Scientist: The target is a BrnT family toxin from Alphaproteobacteria: MIFEWDANKAQINLEKHGVSFELATLIFEDIDRITVKDTRHDYGEERNIILGQVVGRVLVVVTTERDTTQTIRIISARKANKREGRRYDDR

The starting nanobody, numbered sequentially along its chain, is: QVQLQESGGGLVQPGGSLRLSCAASGDISRFVLMGWYRQSPGKQRELVATIGSRGLITHVYSVKGRFTISRENAKNAWYLQMNSLKPEDTGVYYCHAIDLAVGESWGQGTQVTVSS

Predicted complex (target, then binder):
């Protein structure tokens, strides 16, 4: 898989949420991950909200995909809250 | 804490190949993520490729089809095969690993120079 991200945003996300974008890529190893498409995109880039398990913790990872390069851009990553964790468990 | 040591760097011409090795002082089966980063002069350290504990392989776009990451658990090592090298690939290459309990470990770096 091909990934990219803004290095400054990755550092801010790590400081805020305690989740590195490198670790967040492992959400794609979860075959049971839930993907919800964000339909509020204006410019041809689709945003995905991914709920999945990484090393025993449920994360929420927001990505975009560049159609021409098939590159996944990581926008944010955080731990799931209790409601989101239950949504993952009920999948 | 596990110590990591890179080897295999050097000077090559454009179009050439190098194989980097990362040797770990301990059992790499405990790592959830193993990877390679690089830092070019005047730039921030950037991801090159990773391999997850379940075998997910990732790359940045600029190395697609040219670089291959692999691991050998029995030797406590992982590798970066670099083919079709370009001057833009010049930099210090670092191996990196994430242990769930301890966090990140970094090597000291090995220089790769691609120059005509």
């Amino acid at each position: 898989m091909i990934f990219e991200w803004d290095a400054n945003k990755a550092q801010i996300n790590l400081e805020k949420h305690g989740v590195s974008f490198e670790l967040a890529t492992l959400i794609f190893e979860d075959i049971d991950r839930i993907t919800v498409k964000d339909t509020r995109h204006d410019y041809g880039e689709e945003r995905n909200i991914i709920l999945g398990q990484v090393v025993g913790r449920v994360l929420v990872v927001v990505t975009t995909e560049r159609d021409t390069t098939q590159t996944i851009r990581i926008i944010s990553a955080r731990k799931a809250n209790k409601r989101e964790g239950r949504r993952y468990d009920d999948r | 804490q596990v110590q990591l040591q890179e080897s295999g760097g050097g000077l090559v011409q454009p179009g050439g190949s190098l194989r980097l090795s990362c040797a770990a002082s301990g059992d790499i089966s405990r790592f959830v993520l193993m990877g390679w980063y690089r830092q070019s002069p005047g730039k921030q350290r950037e991801l090159v490729a990773t391999i997850g504990s379940r075998g997910l392989i990732t790359h940045v776009y600029s190395v697609k089809g040219r670089f291959t990451i692999s691991r050998e658990n029995a030797k406590n090592a992982w590798y970066l095969q670099m083919n079709s090298l370009k001057p833009e690939d010049t930099g210090v290459y670092y191996c990196h690993a994430i242990d769930l309990a301890v966090g990140e470990s970094w090597g000291q770096g090995t220089q790769v120079t691609v120059s005509s």

Colleague: All the structures and binding effects we discuss are computed predictions, and none is a measurement.

Scientist: What happens with L33Y in the binder's CDR1 together with S53Y in CDR2?

Colleague: Predicted binding is weaker. Binder L33 lies against the target's helical residues E22 and L26, whereas Y33 keeps only E22. Binder S53 just grazes target E29, while Y53 reaches L26, E29 and V55 and hydrogen-bonds with E29 and the V55 backbone. Those additions do not make a better design. Losing the leucine-to-leucine fit may be the cost, but the two substitutions are not separated. We keep the starting sequence as the working design.

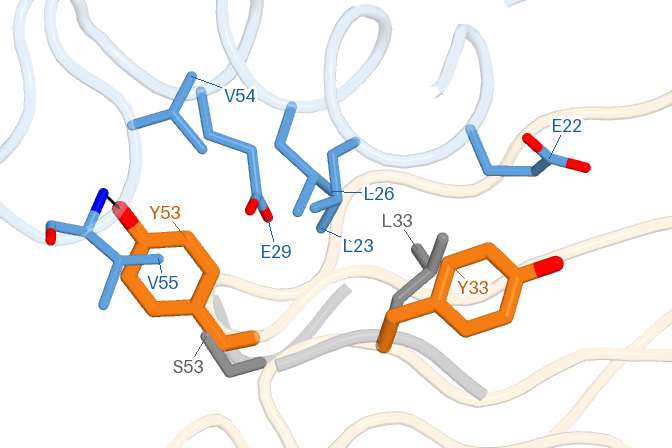
L33Y and S53Y near target E22, L26, E29 and V55, with old side chains gray, new ones orange and target residues blue. The close-ups each come from a single predicted structure, whose polar contacts are dashed; the discussion ignores those that don't recur across predictions.

Scientist: How does V102Y in CDR3 fare?

Colleague: Computed binding is essentially unchanged. Binder V102 has no lasting contact with the target. The longer tyrosine rests against target L23 and R57 and hydrogen-bonds to the backbone of target V54. Meanwhile, binder L100 loses its hold on target V55, which may cancel the gain. The substitution is not kept.

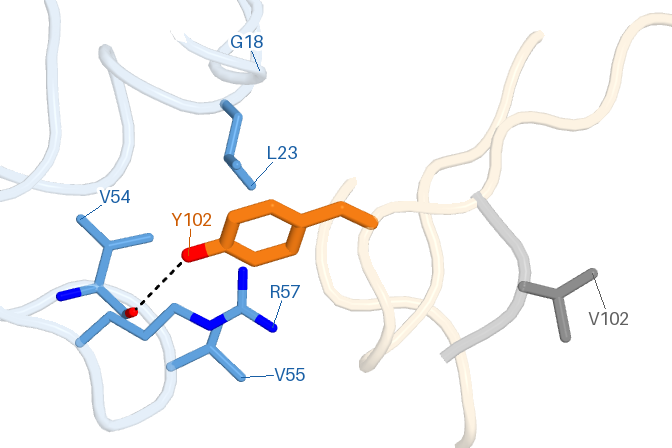
V102Y near target L23, V54, V55 and R57, with the old binder overlaid on the new pose.

Scientist: And R54N with L56I, both in CDR2?

Colleague: That mutant is strongly disfavored by the calculation. In the working design, binder R54 and L56 both touch target E29 and make backbone hydrogen bonds with it, and L56 also meets target M1 and F28. The mutant cannot be placed reliably, so its contacts are unknown. Asparagine removes a positive charge beside a glutamate, and isoleucine branches closer to the backbone than leucine does. Either could upset the loop, and both are dropped.

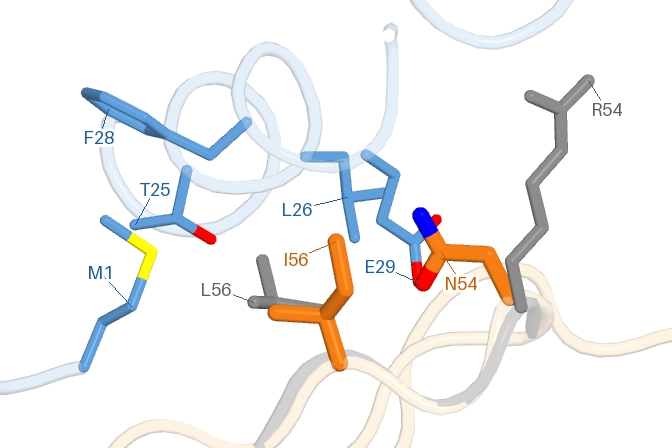
R54N and L56I near target M1, F28 and E29, with the mutant overlaid on the earlier pose.

Scientist: What about T58S in CDR2, combined with L100M and V102Y in CDR3?

Colleague: Predicted binding is stronger. Binder S58 sits against target F3, as the threonine does, and M100 takes over the leucine's contact with target V55. Y102 again reaches target L23 and R57 and bonds to the V54 backbone, and here it touches V55 too. Unlike with V102Y alone, position 100 stays engaged. Perhaps flexible methionine accommodates the neighboring ring better than leucine, though T58S could also contribute. All three substitutions enter the working design.

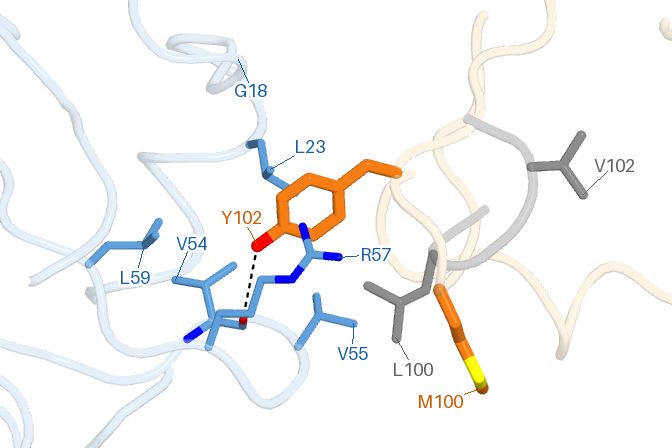
L100M and V102Y near target L23, V54, V55 and R57, with the old binder overlaid on the new pose.

Scientist: What does G52D do in CDR2?

Colleague: Computed binding goes down sharply. Binder G52 only brushes target L26 and E29, and the aspartate mutant has no trustworthy modelled arrangement. The likely trouble is a negative charge introduced next to a glutamate and a nonpolar leucine, where it would face repulsion and could lose contact with water. The working design keeps its glycine.

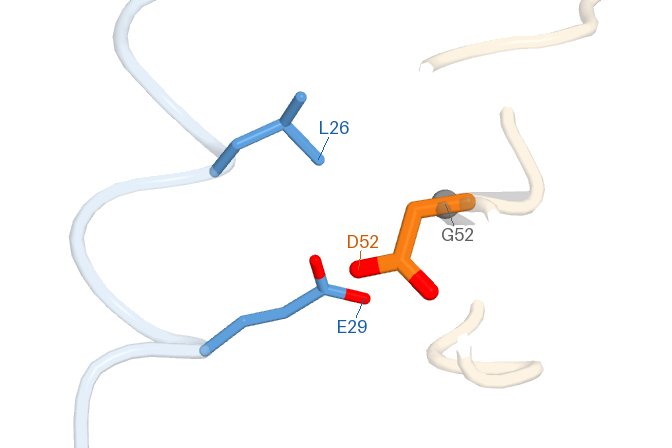
G52D near target L26 and E29, with the mutant overlaid on the earlier pose.

Scientist: Suppose the CDR2 substitutions are G52S and L56M.

Colleague: This pair is expected to enhance affinity. Where glycine offers no side chain, binder S52 hydrogen-bonds to target E29, and a small neutral hydroxyl is a natural partner for a carboxylate. Binder L56 touches target M1 and E29, while M56 lies along the helix at T25, L26 and E29. In the framework, binder Q44 gains contact with target A7.

There are losses too. The backbone hydrogen bonds from binder positions 54, 55 and 56 to E29 disappear, and binder L33 leaves target L26. The loop seems to settle differently, and neither substitution can take sole credit. Both are carried forward.

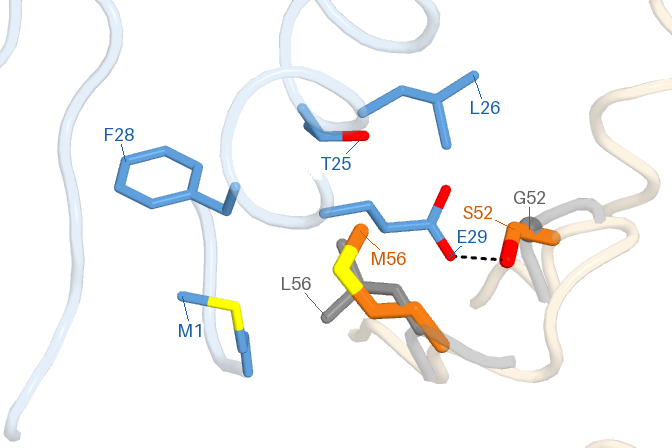
G52S and L56M near target M1, T25, L26 and E29.

Scientist: Staying in that loop, what comes of S53R with R54K?

Colleague: Predicted binding is about the same. Binder position 53 makes no persistent target contact as either serine or arginine, and K54 leans against target E29 just as R54 does. Extra positive charge near an acidic patch apparently achieves little when it finds no partner. The working design stays as it is.

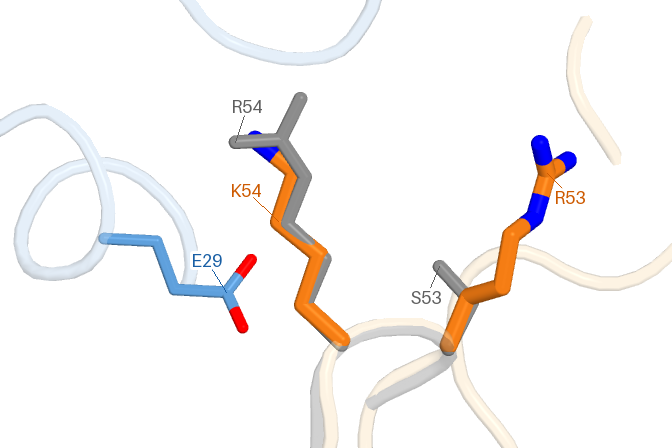
S53R and R54K near target E29.

Scientist: How about S58P in CDR2 with I98L in CDR3?

Colleague: Predicted binding is much weaker. Binder S58 normally contacts target F3 and I98 contacts target L23, but the mutant's placement is too uncertain to say what replaces them. Position 58 lies between binder I57 and H59, which pair backbone to backbone with the target's first strand. Proline restricts the backbone and lacks an amide hydrogen, so it could distort that pairing. Leucine's different branching might also fit poorly at 98. Neither is adopted.

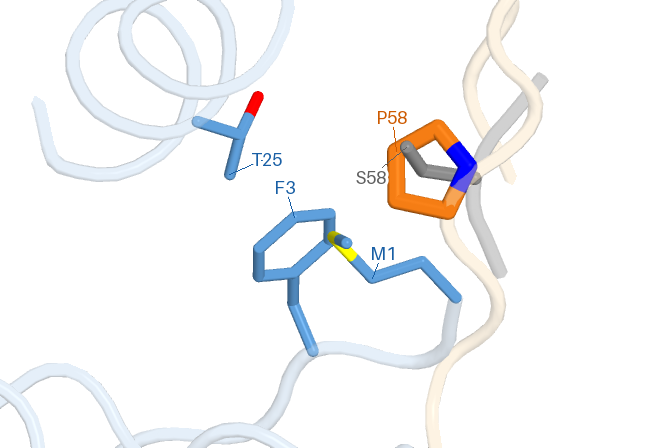
S58P near target M1, F3 and T25.

Scientist: What is the result of L33S, H59D and I98V, one in each CDR?

Colleague: The calculation heavily disfavors the combination, and it yields no dependable pose. In the working design, binder L33 touches target E22 and I98 touches target L23. Binder H59 rests against target I2 and shares backbone hydrogen bonds with M1 and F3. Serine and valine shrink the nonpolar surface facing the helix, while aspartate puts a charge beside I2. Any of these could matter, so the loss cannot be assigned to one position. We leave all three out.

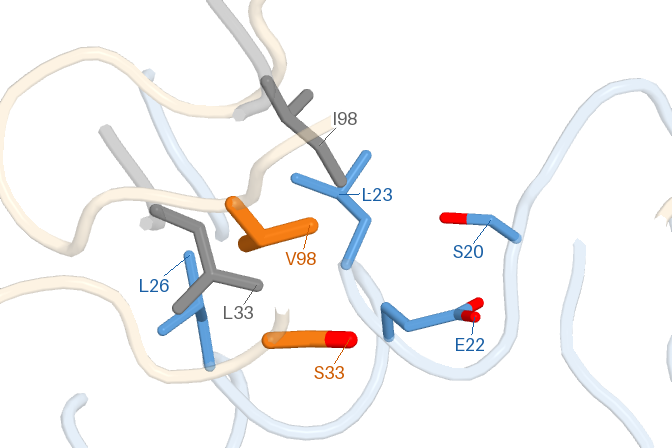
L33S and I98V near target S20, E22, L23 and L26.

Scientist: What if R54K is paired with A101S in CDR3?

Colleague: Computed binding hardly moves. Lysine preserves both the positive charge and the contact with target E29, and binder position 101 has no stable contact as alanine or serine. The pair is not taken up.

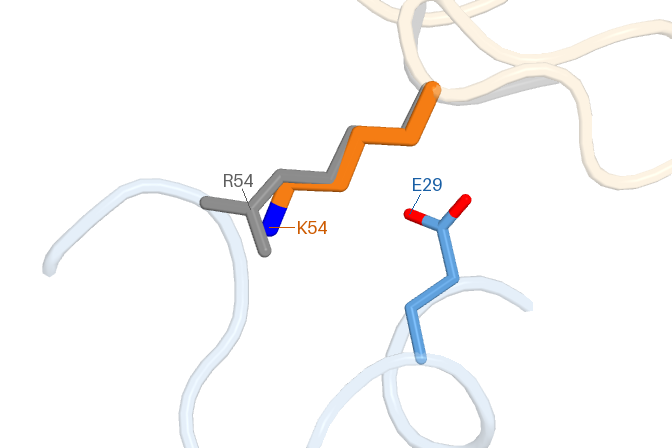
R54K near target E29.

Scientist: And A101S by itself?

Colleague: It is neither favored nor disfavored by the calculation. Although binder M100 and Y102 on either side engage the target, the residue between them stays out of steady contact, so the added hydroxyl seems to have nothing to bond with there. Alanine remains.

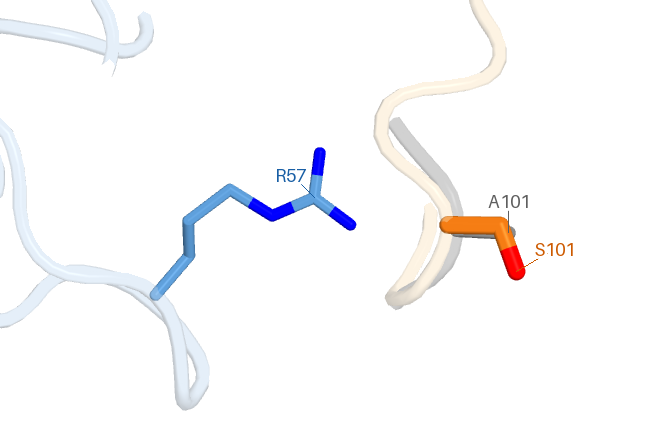
A101S with target R57.

Scientist: Further along CDR3, what does E104T do?

Colleague: Predicted binding is improved. Binder E104 places a negative charge close to target E22, and neutral T104 removes it without making a lasting contact of its own. Elsewhere, binder H96 gains a hydrogen bond to E22, I98 now touches E22, and L33 recovers target L26. Since this is a lone substitution, the gain belongs to it, probably because relieving the repulsion lets nearby residues close around the helix. T104 joins the working design.

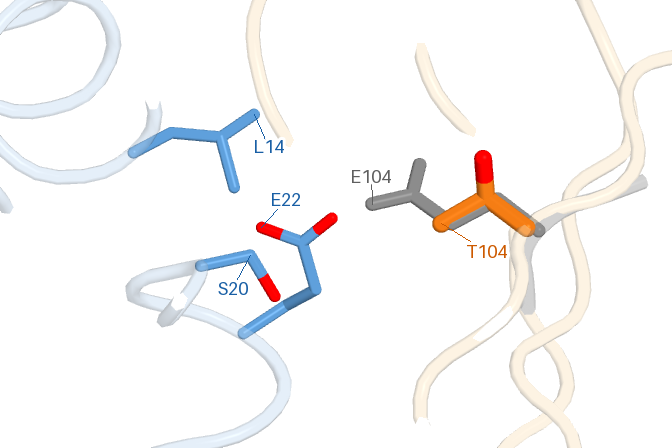
E104T near target L14, S20 and E22.

Scientist: On that background, how does R54K do alone?

Colleague: Expected affinity is effectively unchanged. Arginine and lysine both lie against target E29, which suggests that either long, positively charged side chain serves at this binder position. The working design retains arginine.

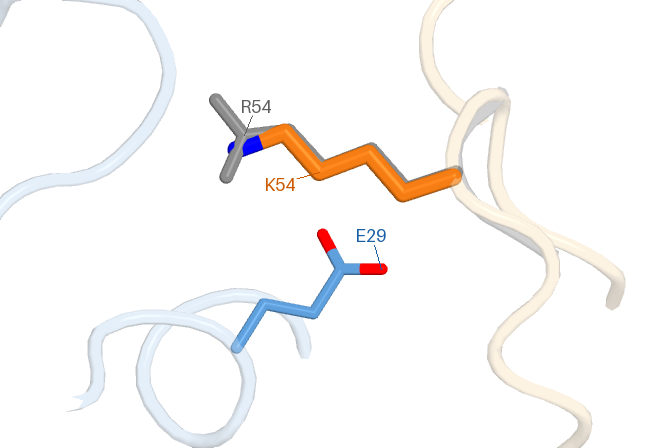
R54K beside target E29.

Scientist: What about S52R, R54P and S58Y together in CDR2?

Colleague: They are expected to reduce affinity greatly. The substitutions replace binder S52, which hydrogen-bonds to target E29, R54, which also touches E29, and S58, which sits against target F3. No reliable complex emerges to show new contacts. Arginine and tyrosine may be too bulky for sites occupied by serine, and proline both removes a charge and constrains the loop. These causes cannot be told apart, and the mutant is set aside.

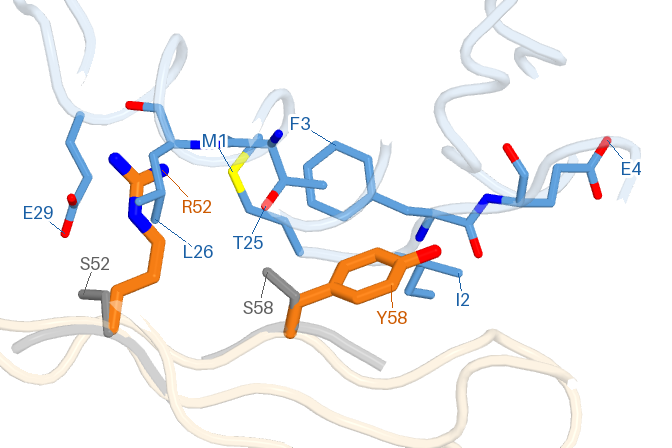
S52R and S58Y near target M1, F3, L26 and E29, with the mutant overlaid on the earlier pose.

Scientist: What does S53R do on its own?

Colleague: There is no appreciable change in predicted binding. As with the serine, the arginine at binder position 53 forms no consistent contact with the target, so its charge probably goes unused. Serine stays.

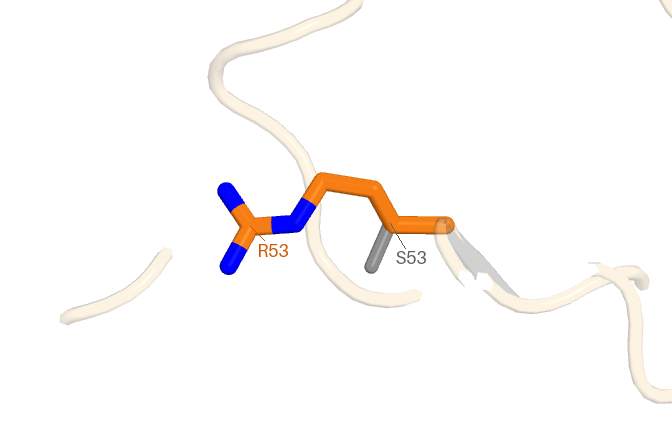
S53R, with no target residue close enough to be drawn.

Scientist: And R54K with A101S, now that T104 is present?

Colleague: Computed binding again stays about level. Binder K54 maintains the arginine's contact with target E29, and S101, like the alanine, remains unengaged. The working design is unaltered.

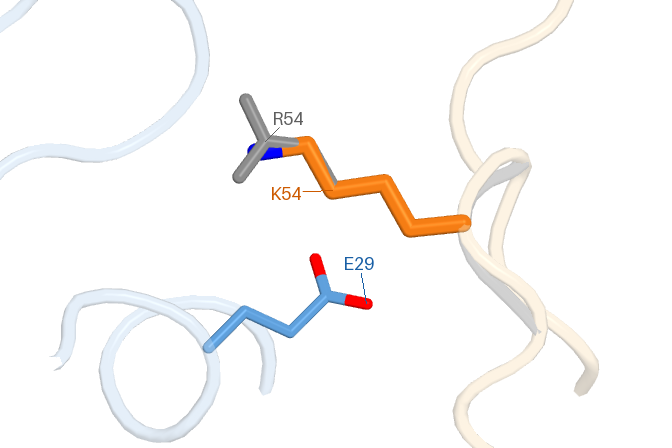
R54K next to target E29.

Scientist: Which design comes out best overall?

Colleague: The one carrying G52S, L56M, T58S, L100M, V102Y and E104T. Its predicted binding is much stronger than that of the starting nanobody, and its interface is modelled with confidence.

Its sequence is: QVQLQESGGGLVQPGGSLRLSCAASGDISRFVLMGWYRQSPGKQRELVATISSRGMISHVYSVKGRFTISRENAKNAWYLQMNSLKPEDTGVYYCHAIDMAYGTSWGQGTQVTVSS

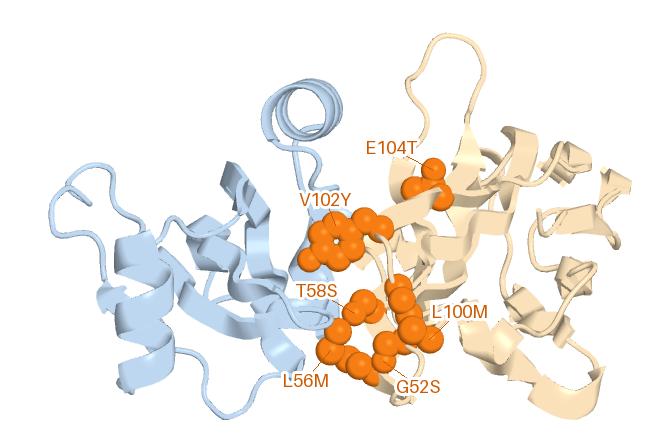
The whole final complex, with the target pale blue, the binder pale orange and side chains that differ from the start as orange spheres.

Scientist: So what does this target want from a binder?

Colleague: The predictions favor neutral hydrogen-bonding partners for its helical glutamates, with binder Y37 and H96 at target E22 and binder S52 at target E29, alongside arginine or lysine at binder 54. They favor nonpolar side chains over the neighboring surface, with binder L33 and M56 at target L26, I98 at target L23, and V32 and M100 at target V55. Binder Y102 adds a ring that reaches target L23 and R57 and a hydrogen bond to the V54 backbone, though it is favored only in combination.

The target's first strand takes backbone pairing from binder I57 and H59, with a small residue between them against F3. The framework contributes as well, with binder Y61 and K64 at target I2, L47 at W5, and Q44 at A7 and N8.

The clearest thing to avoid is negative charge at binder 52 or 104, near the target's glutamates. Prolines in CDR2, bulky residues at 52 and 58, and replacements for L33 or I98 also look risky, although that evidence comes only from combined substitutions. Arginine at 53 and serine at 101, which make no steady contact, bring no predicted benefit.